Target, a BrxA family protein from Endozoicomonas (possibly one domain of it): MNARNWLSDLTTGSMRLRESRLIAELLLTNPDAEQWKEQIEARNLLQKSSVHTSIRVALGLRRRLEPMGPDFLKMIVSDDEVASRQLILLAVLVKSPAACHFMSDVLGEARRMYQPQIPTGAWSDFIQQHSSRVEGLEKYSESTLKKAGSNLVSMLVSTGYLGSSRSMSLQTVYPVSEVLTVIEHLGKMKNIQPHWQYLQSAMECTQ

Starting design, an 81-residue minibinder: MSKSLREIIEELRAVIDSGNSSKLDDALEEFLEAYSIIVNDEGDVSEEDQDIFIKILRALAAAEATGDASPLIEVIDSVLS

The predicted pose of the binder on its target:
Amino acid sequence: MNARNWLSDLTTGSMRLRESRLIAELLLTNPDAEQWKEQIEARNLLQKSSVHTSIRVALGLRRRLEPMGPDFLKMIVSDDEVASRQLILLAVLVKSPAACHFMSDVLGEARRMYQPQIPTGAWSDFIQQHSSRVEGLEKYSESTLKKAGSNLVSMLVSTGYLGSSRSMSLQTVYPVSEVLTVIEHLGKMKNIQPHWQYLQSAMECTQ
Amino acid sequence: MSKSLREIIEELRAVIDSGNSSKLDDALEEFLEAYSIIVNDEGDVSEEDQDIFIKILRALAAAEATGDASPLIEVIDSVLS
Repeated sequence: MNARNWLSDLTTGSMRLRESRLIAELLLTNPDAEQWKEQIEARNLLQKSSVHTSIRVALGLRRRLEPMGPDFLKMIVSDDEVASRQLILLAVLVKSPAACHFMSDVLGEARRMYQPQIPTGAWSDFIQQHSSRVEGLEKYSESTLKKAGSNLVSMLVSTGYLGSSRSMSLQTVYPVSEVLTVIEHLGKMKNIQPHWQYLQSAMECTQ
Repeated sequence: MSKSLREIIEELRAVIDSGNSSKLDDALEEFLEAYSIIVNDEGDVSEEDQDIFIKILRALAAAEATGDASPLIEVIDSVLS
């Protein structure tokens, strides 16, 4: 497995709940390329200070969210922000084996051992443990790997798995029924990825 | 050290040259990731480099939507020249 596929979404951004809901709403209209450009650039749908930022963020979110399908997108735009946050995190885990295994293995072990918080350096230790198994991970700078970890931790705080990024306090989160429904649906797809077998245990923080 | 924008664009050009049109989606993802690494490692990116990024990103997205890489190749070759 190469480092780009292993890290995937973690290097490019965090949850972006507001933007994710706007992009999901746009995607549900089935926009063509001209309609997409109009909304993202001319209308500044995401309300960014530059066209560069708008294009980059919008495209990254589209690539994260659109493959999950229209039923998933409808769940994202619902009034239930708790469900929306968990579903966006699930989409990250679908794309990133690193995020998925950090949750199932690192958070899962900490929970099984009744630890009140995730240890300082848990992400860097996780990266080091995988350095021999993930081809090209050494090509990533320390700064980039740290940013990937920051993005994941930020999303874990946003969903309630962690109390704050400062404390790294471990909290119990019960996956909403929408998450379990999406995981079941993913298991029926033709292009199943090997790490998808761990999606439910990751969202439950179990091994 | 992180790759320069030019190096990333050269790698994108090589993927396109492989002739595997199903890889255009993967090439876009690689380009987005590689550019994000440059931004993270180097901080500020010049206005010239941002403009180049925007041009290539638009052309790549259009090529993915149409299945025709010819306009994308023209933009890349212009940038690399």

The site was mostly helical and rich in positive charge. The binder's second helix ran past the target's Arg63, Lys95 and Arg4, then on toward Tyr140, Thr144 and Lys147. Its third helix lay against the target's His52, Ile55, Arg56 and Leu59. Nothing here was tested at the bench: all structures and effects on binding came from computation. Each variant was compared with the parent sequence, meaning the best design up to that point, and all edits were to the binder.

The first variant combined isoleucine 37 to leucine, glutamine 50 to glutamate and glutamate 64 to leucine, and it scored below the parent sequence. Ile37 had rested on the target's Tyr140 and Thr144, Gln50 had touched its His52, and Glu64 had formed a salt bridge with its Arg63. Leucine cannot make that bridge, but the variant had no reliable modelled placement, so the loss could not be traced to one edit.

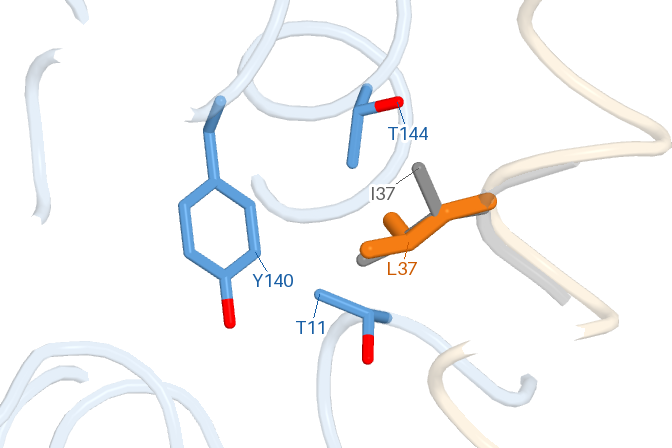
Isoleucine 37 to leucine near the target's Thr11, Tyr140 and Thr144, with the old side chain gray, the new one orange and target residues blue. In every panel, a dashed line is a polar contact in that particular model; the text follows the consensus of the predictions, so the two can differ.

Glutamate 29 to arginine with leucine 32 to valine scored about level with the parent sequence. On the second helix, Glu29 had paired with the target's Arg63 and Lys95. Arginine gave up both salt bridges and sat near the like charge of Arg63, though it hydrogen bonded to the target's Asn5. The smaller Val32 only grazed the target's Leu59, where leucine had packed. The tie suggested that those bridges were less essential than they looked, and neither edit was kept.

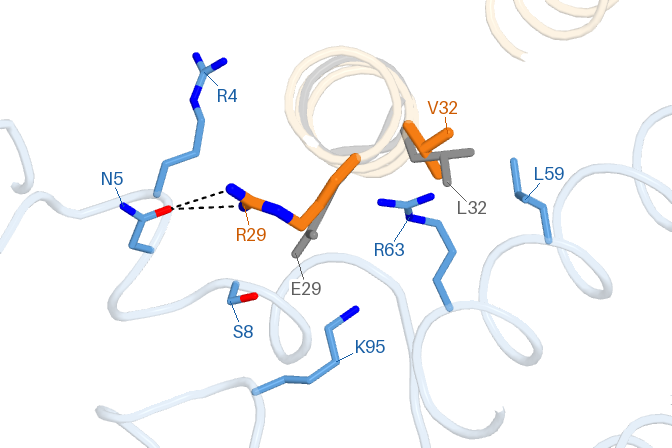
Glutamate 29 to arginine and leucine 32 to valine, with the target's Asn5, Leu59, Arg63 and Lys95.

On the third helix, phenylalanine 53 to arginine plus leucine 57 to asparagine brought a predicted loss. Phe53 had covered the target's His52 and Arg56, and Leu57 its Ile55 and Leu59. The variant could not be placed with confidence. Plausibly, polar side chains made poor cover for this greasy patch, and a new arginine was unwelcome beside the target's own.

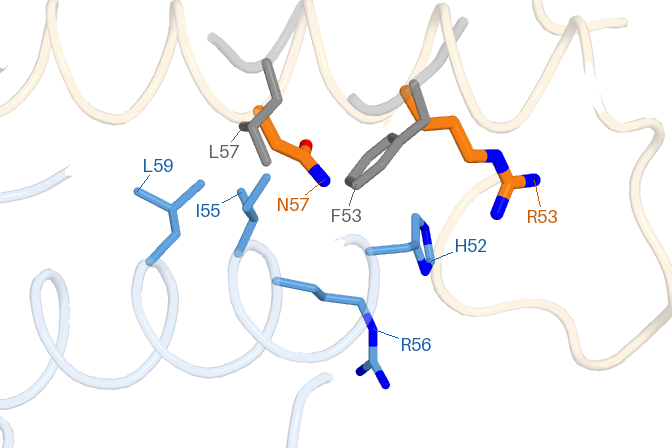
Phenylalanine 53 to arginine and leucine 57 to asparagine beside the target's His52, Ile55, Arg56 and Leu59.

Aspartate 26 to tryptophan and glutamate 29 to tryptophan together scored below the parent sequence. Asp26 had only brushed the target's Arg4, while Glu29 had bridged its Arg63 and Lys95. No dependable bound arrangement emerged, leaving it open whether the added bulk or the removal of two acids mattered more.

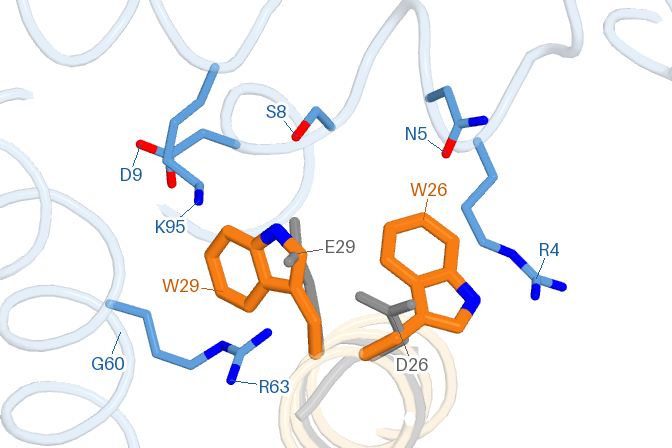
Aspartate 26 to tryptophan and glutamate 29 to tryptophan near the target's Arg4, Arg63 and Lys95.

Glutamate 33 to histidine, in the middle of the second helix, gave a large predicted gain. Glutamate had lain against the target's Arg4 and Tyr140 and hydrogen bonded to the tyrosine. Histidine kept all of that, added packing on the target's Ser8 and Thr11, and hydrogen bonded to Thr11 and the Ser8 backbone. The binder's Ser36 and Asn40 also gained hydrogen bonds to Thr11. A flat ring that can both donate and accept hydrogen bonds seemed to fit this polar niche better than a flexible acid. His33 entered the parent sequence.

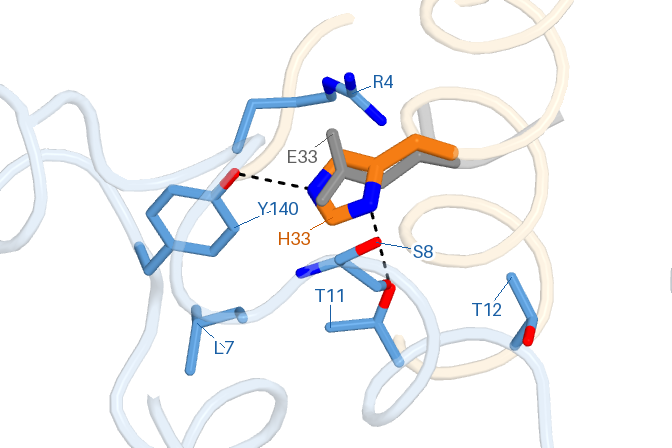
Glutamate 33 to histidine among the target's Arg4, Ser8, Thr11 and Tyr140.

Leucine 28 to alanine made no appreciable difference to the score. Leucine had leaned on the target's Arg63, which alanine hardly reached. The binder's Asp25 lost its backbone hydrogen bond to that arginine, but Leu32 now packed against it, perhaps compensating. The parent sequence stayed as it was.

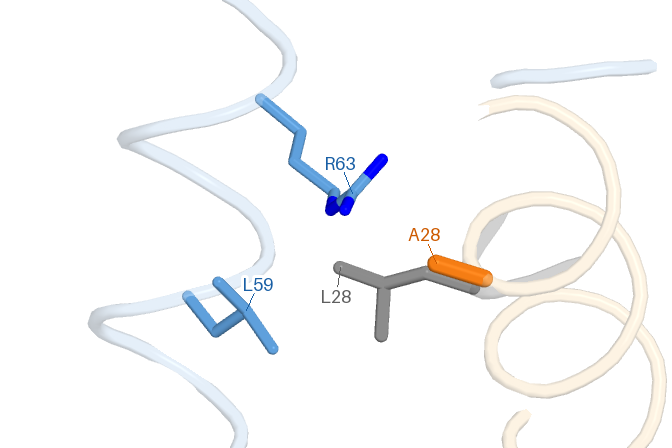
Leucine 28 to alanine beside the target's Leu59 and Arg63.

Pairing methionine 1 to glycine with isoleucine 37 to leucine produced a predicted loss. Met1, at the binder's tip, had made only a glancing contact with the target's Lys139, and glycine made no lasting one. Leu37 still met the target's Tyr140 and Thr144 and added Thr11, but the binder's His33 lost its bond to the Ser8 backbone and Leu28 left Arg63. Leucine's different branching may have unsettled the neighboring histidine, although the two edits were not separated.

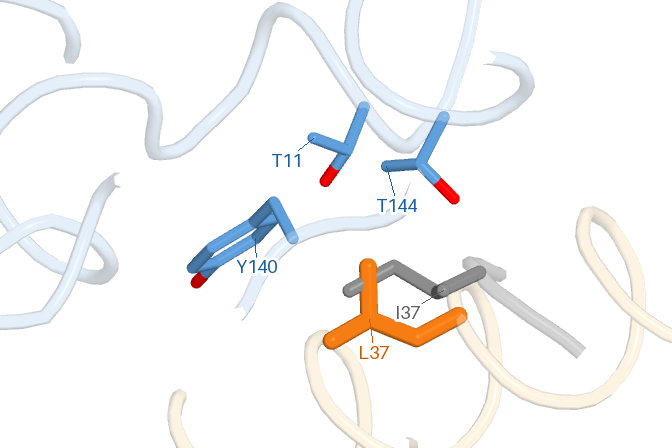
Isoleucine 37 to leucine with the target's Thr11, Tyr140 and Thr144.

With glutamate 29 to aspartate, the score was essentially unchanged. The shorter acid still reached the target's Arg63 and Lys95, and it traded packing on Arg63 for a backbone hydrogen bond to Arg4. Either length of acid apparently served, and the parent sequence kept glutamate.

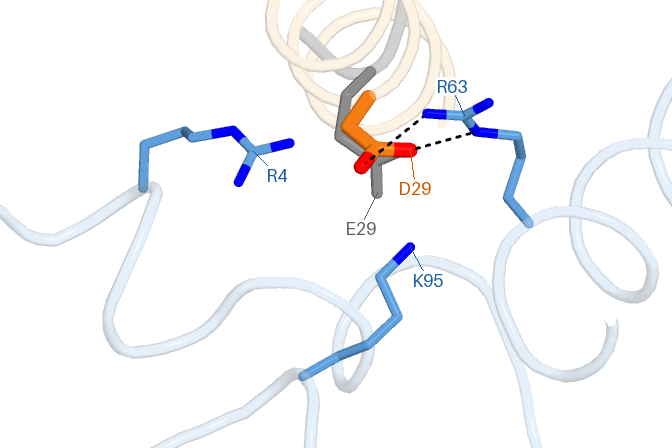
Glutamate 29 to aspartate with the target's Arg4, Arg63 and Lys95.

A variant carrying glutamate 29 to lysine, leucine 32 to tyrosine and tyrosine 35 to phenylalanine scored far below the parent sequence and had no trustworthy placement. It reversed the charge facing the target's Arg63 and Lys95, enlarged the side chain on its Leu59, and removed the hydroxyl that had bonded to its His52. Arginine had been tolerated at position 29 earlier, so charge reversal alone seemed an incomplete explanation. Crowding at position 32 or the missing hydroxyl may have contributed.

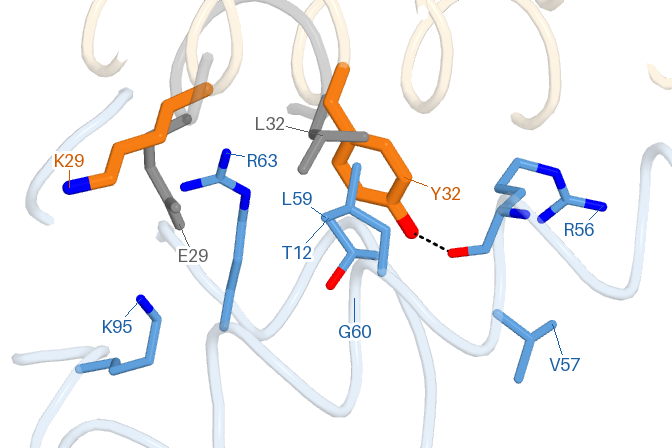
Glutamate 29 to lysine and leucine 32 to tyrosine near the target's Arg56, Leu59, Arg63 and Lys95.

Glutamine 50 to asparagine, on the third helix, led to a predicted loss. Both amides touched the target's His52, but the surroundings changed. The binder's Asp51 took up a hydrogen bond to the histidine, while Tyr35 lost its own, along with its packing on His52 and Arg56. The longer glutamine may have helped hold an arrangement that kept the tyrosine engaged.

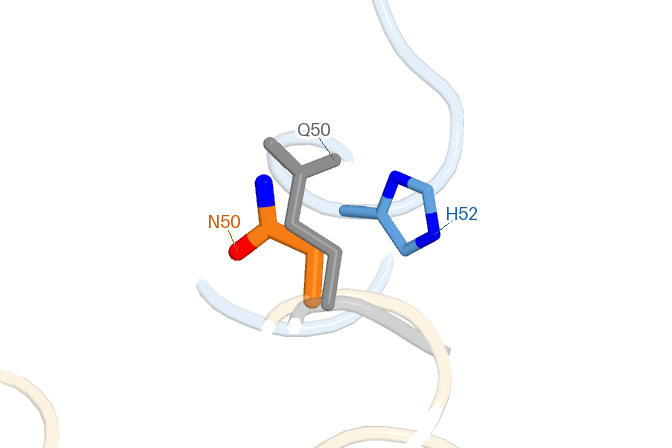
Glutamine 50 to asparagine next to the target's His52.

Glutamate 29 to tryptophan, this time alone, scored below the parent sequence. The ring spread over the target's Ser8, Asp9 and Arg63 in place of the two salt bridges, and the binder's Ser36 and Asn40 lost hydrogen bonds to the target's Thr11. Since the arginine variant had also lacked those bridges without a net penalty, a bulky ring shifting the helix was the likelier cause.

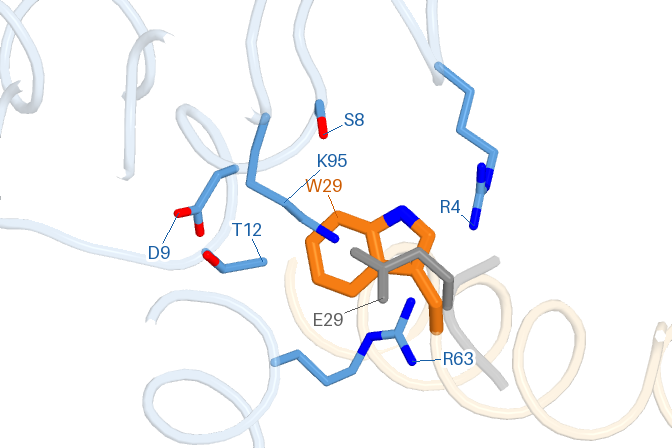
Glutamate 29 to tryptophan with the target's Ser8, Asp9, Arg63 and Lys95.

Glutamate 30 to asparagine together with serine 36 to asparagine yielded a predicted gain. Asn30 stayed against the target's Arg4 and added a hydrogen bond to it. Ser36 had bonded to the target's Thr11 and touched Thr12, whereas Asn36 bonded to Arg56 instead. An amide oxygen is a good acceptor for arginine, which could explain either contribution. Both edits were carried forward, with the credit undivided.

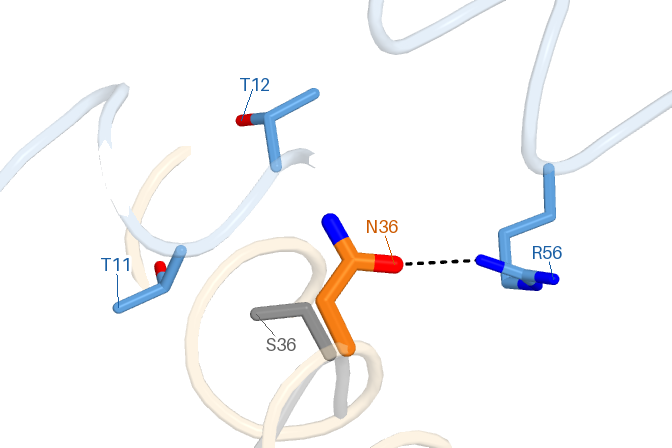
Serine 36 to asparagine among the target's Thr11, Thr12 and Arg56.

Isoleucine 37 to glutamate with leucine 57 to glutamate caused a large predicted loss. Glu37 actually gained a salt bridge to the target's Arg4 and a hydrogen bond to Tyr140, while Glu57 lay on its Ile55 and Leu59. Elsewhere, the binder's Glu29 lost its bridge to Arg63 and His33 its packing on Thr11. Burying a charge means stripping away its water, and that cost, especially against two hydrocarbon side chains, probably outweighed the new bonds.

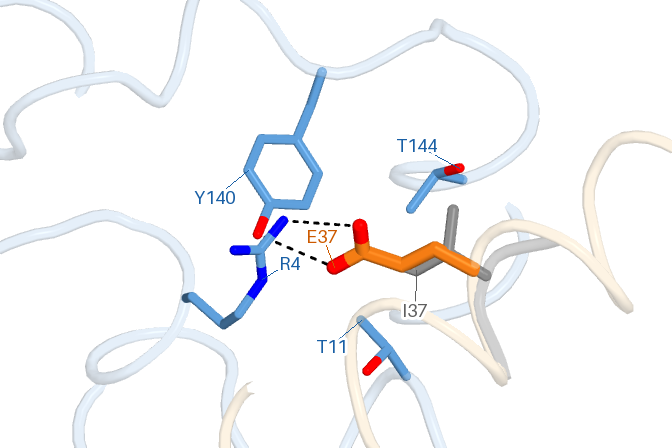
Isoleucine 37 to glutamate with the target's Arg4, Thr11, Tyr140 and Thr144.

The combination of asparagine 40 to isoleucine and alanine 61 to valine scored above the parent sequence. Toward the end of the second helix, Ile40 exchanged a hydrogen bond to the target's Thr11 backbone for packing on Thr11 and Lys147. On the third helix, Val61 just reached the target's Leu59, where alanine had made no stable contact. The extra nonpolar surface may have been responsible, as threonine's methyl and lysine's stem both offer something to pack on. The binder's Tyr35 also ceded its His52 bond to Asp51, so that swap did not always spell a loss. Both edits joined the parent sequence.

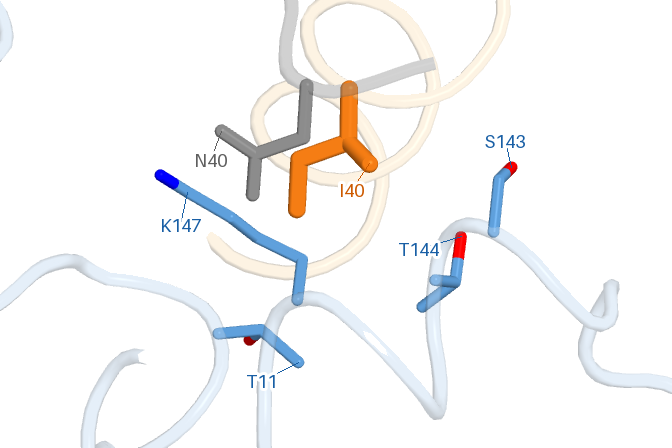
Asparagine 40 to isoleucine near the target's Thr11, Ser143, Thr144 and Lys147.

Leucine 28 to alanine, glutamate 29 to aspartate and valine 39 to leucine, made together, came out as a predicted gain. Ala28 largely withdrew from the target's Arg63, while Asp29 kept both salt bridges and added a backbone bond to Arg4. Leu39 packed on the target's Arg56, which valine had scarcely reached. The binder's Tyr35 regained His52, though Asn36 lost its bond to Arg56. The first two edits had each been neutral in an earlier parent sequence, which pointed toward Leu39 without isolating it. All three were kept.

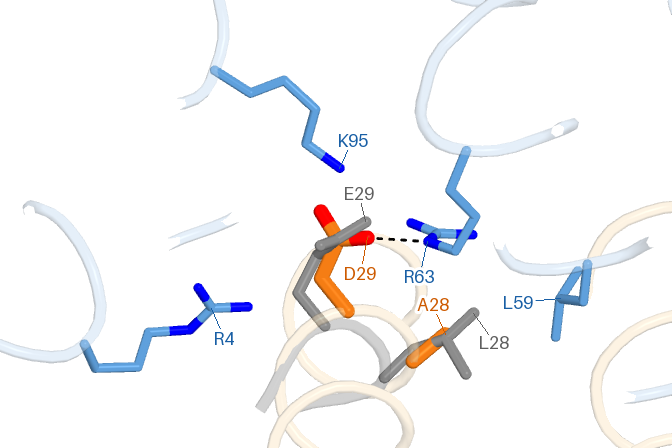
Leucine 28 to alanine and glutamate 29 to aspartate with the target's Arg4, Leu59, Arg63 and Lys95.

Glutamine 50 to glutamate by itself scored below the parent sequence. Glutamate still touched the target's His52, but the histidine's hydrogen bond again passed from the binder's Tyr35 to Asp51. Farther away, the binder's Asp25 lost its backbone bond to Arg63 and Asp29 its bridge to Lys95. Taken with the asparagine result, this suggested that both glutamine's length and its neutral amide mattered.

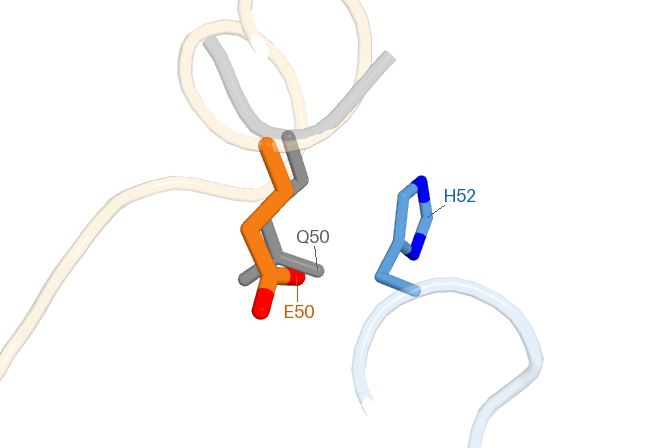
Glutamine 50 to glutamate next to the target's His52.

The best design overall carried Ala28, Asp29, Asn30, His33, Asn36, Leu39, Ile40 and Val61. It scored far above the starting design, and its interface was predicted with confidence.

Final design: MSKSLREIIEELRAVIDSGNSSKLDDAADNFLHAYNIILIDEGDVSEEDQDIFIKILRALVAAEATGDASPLIEVIDSVLS

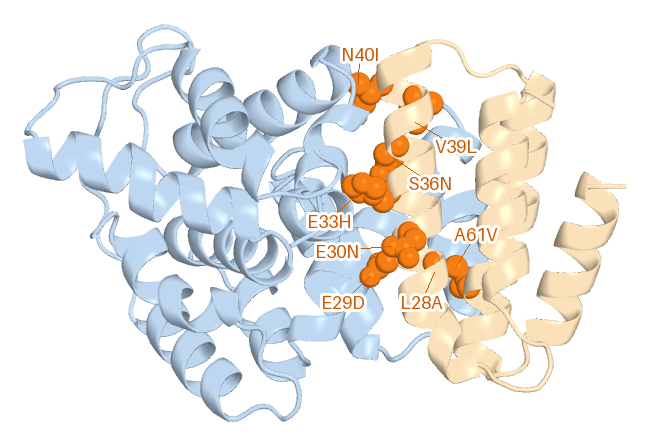
The whole final complex, with the target pale blue, the binder pale orange and the side chains that differ from the start as orange spheres.

The predictions most clearly favored histidine at binder position 33, bonding to the target's Ser8, Thr11 and Tyr140. Around it they favored hydrophobic side chains, though these were only varied alongside other edits: Leu32 on the target's Leu59, Ile37 on Tyr140, Leu39 on Arg56, Ile40 on Ser143, Thr144 and Lys147, Phe53 and Leu57 across the patch from His52 to Leu59, and Val61, which ended up on the target's Ala33 and Trp36. The target's His52 was best served by the binder's Gln50, with Tyr35 supplying a hydrogen bond.

Binder acids at 25, 29 and 64 met the target's Arg63, and Asn30 met its Arg4, although position 29 was fairly forgiving and position 28 did not need a large side chain. The things to avoid, by these predictions, were tryptophan at 29, asparagine or glutamate at 50, and combinations that put charged or polar side chains at 37, 53 and 57, even when they offered a new salt bridge.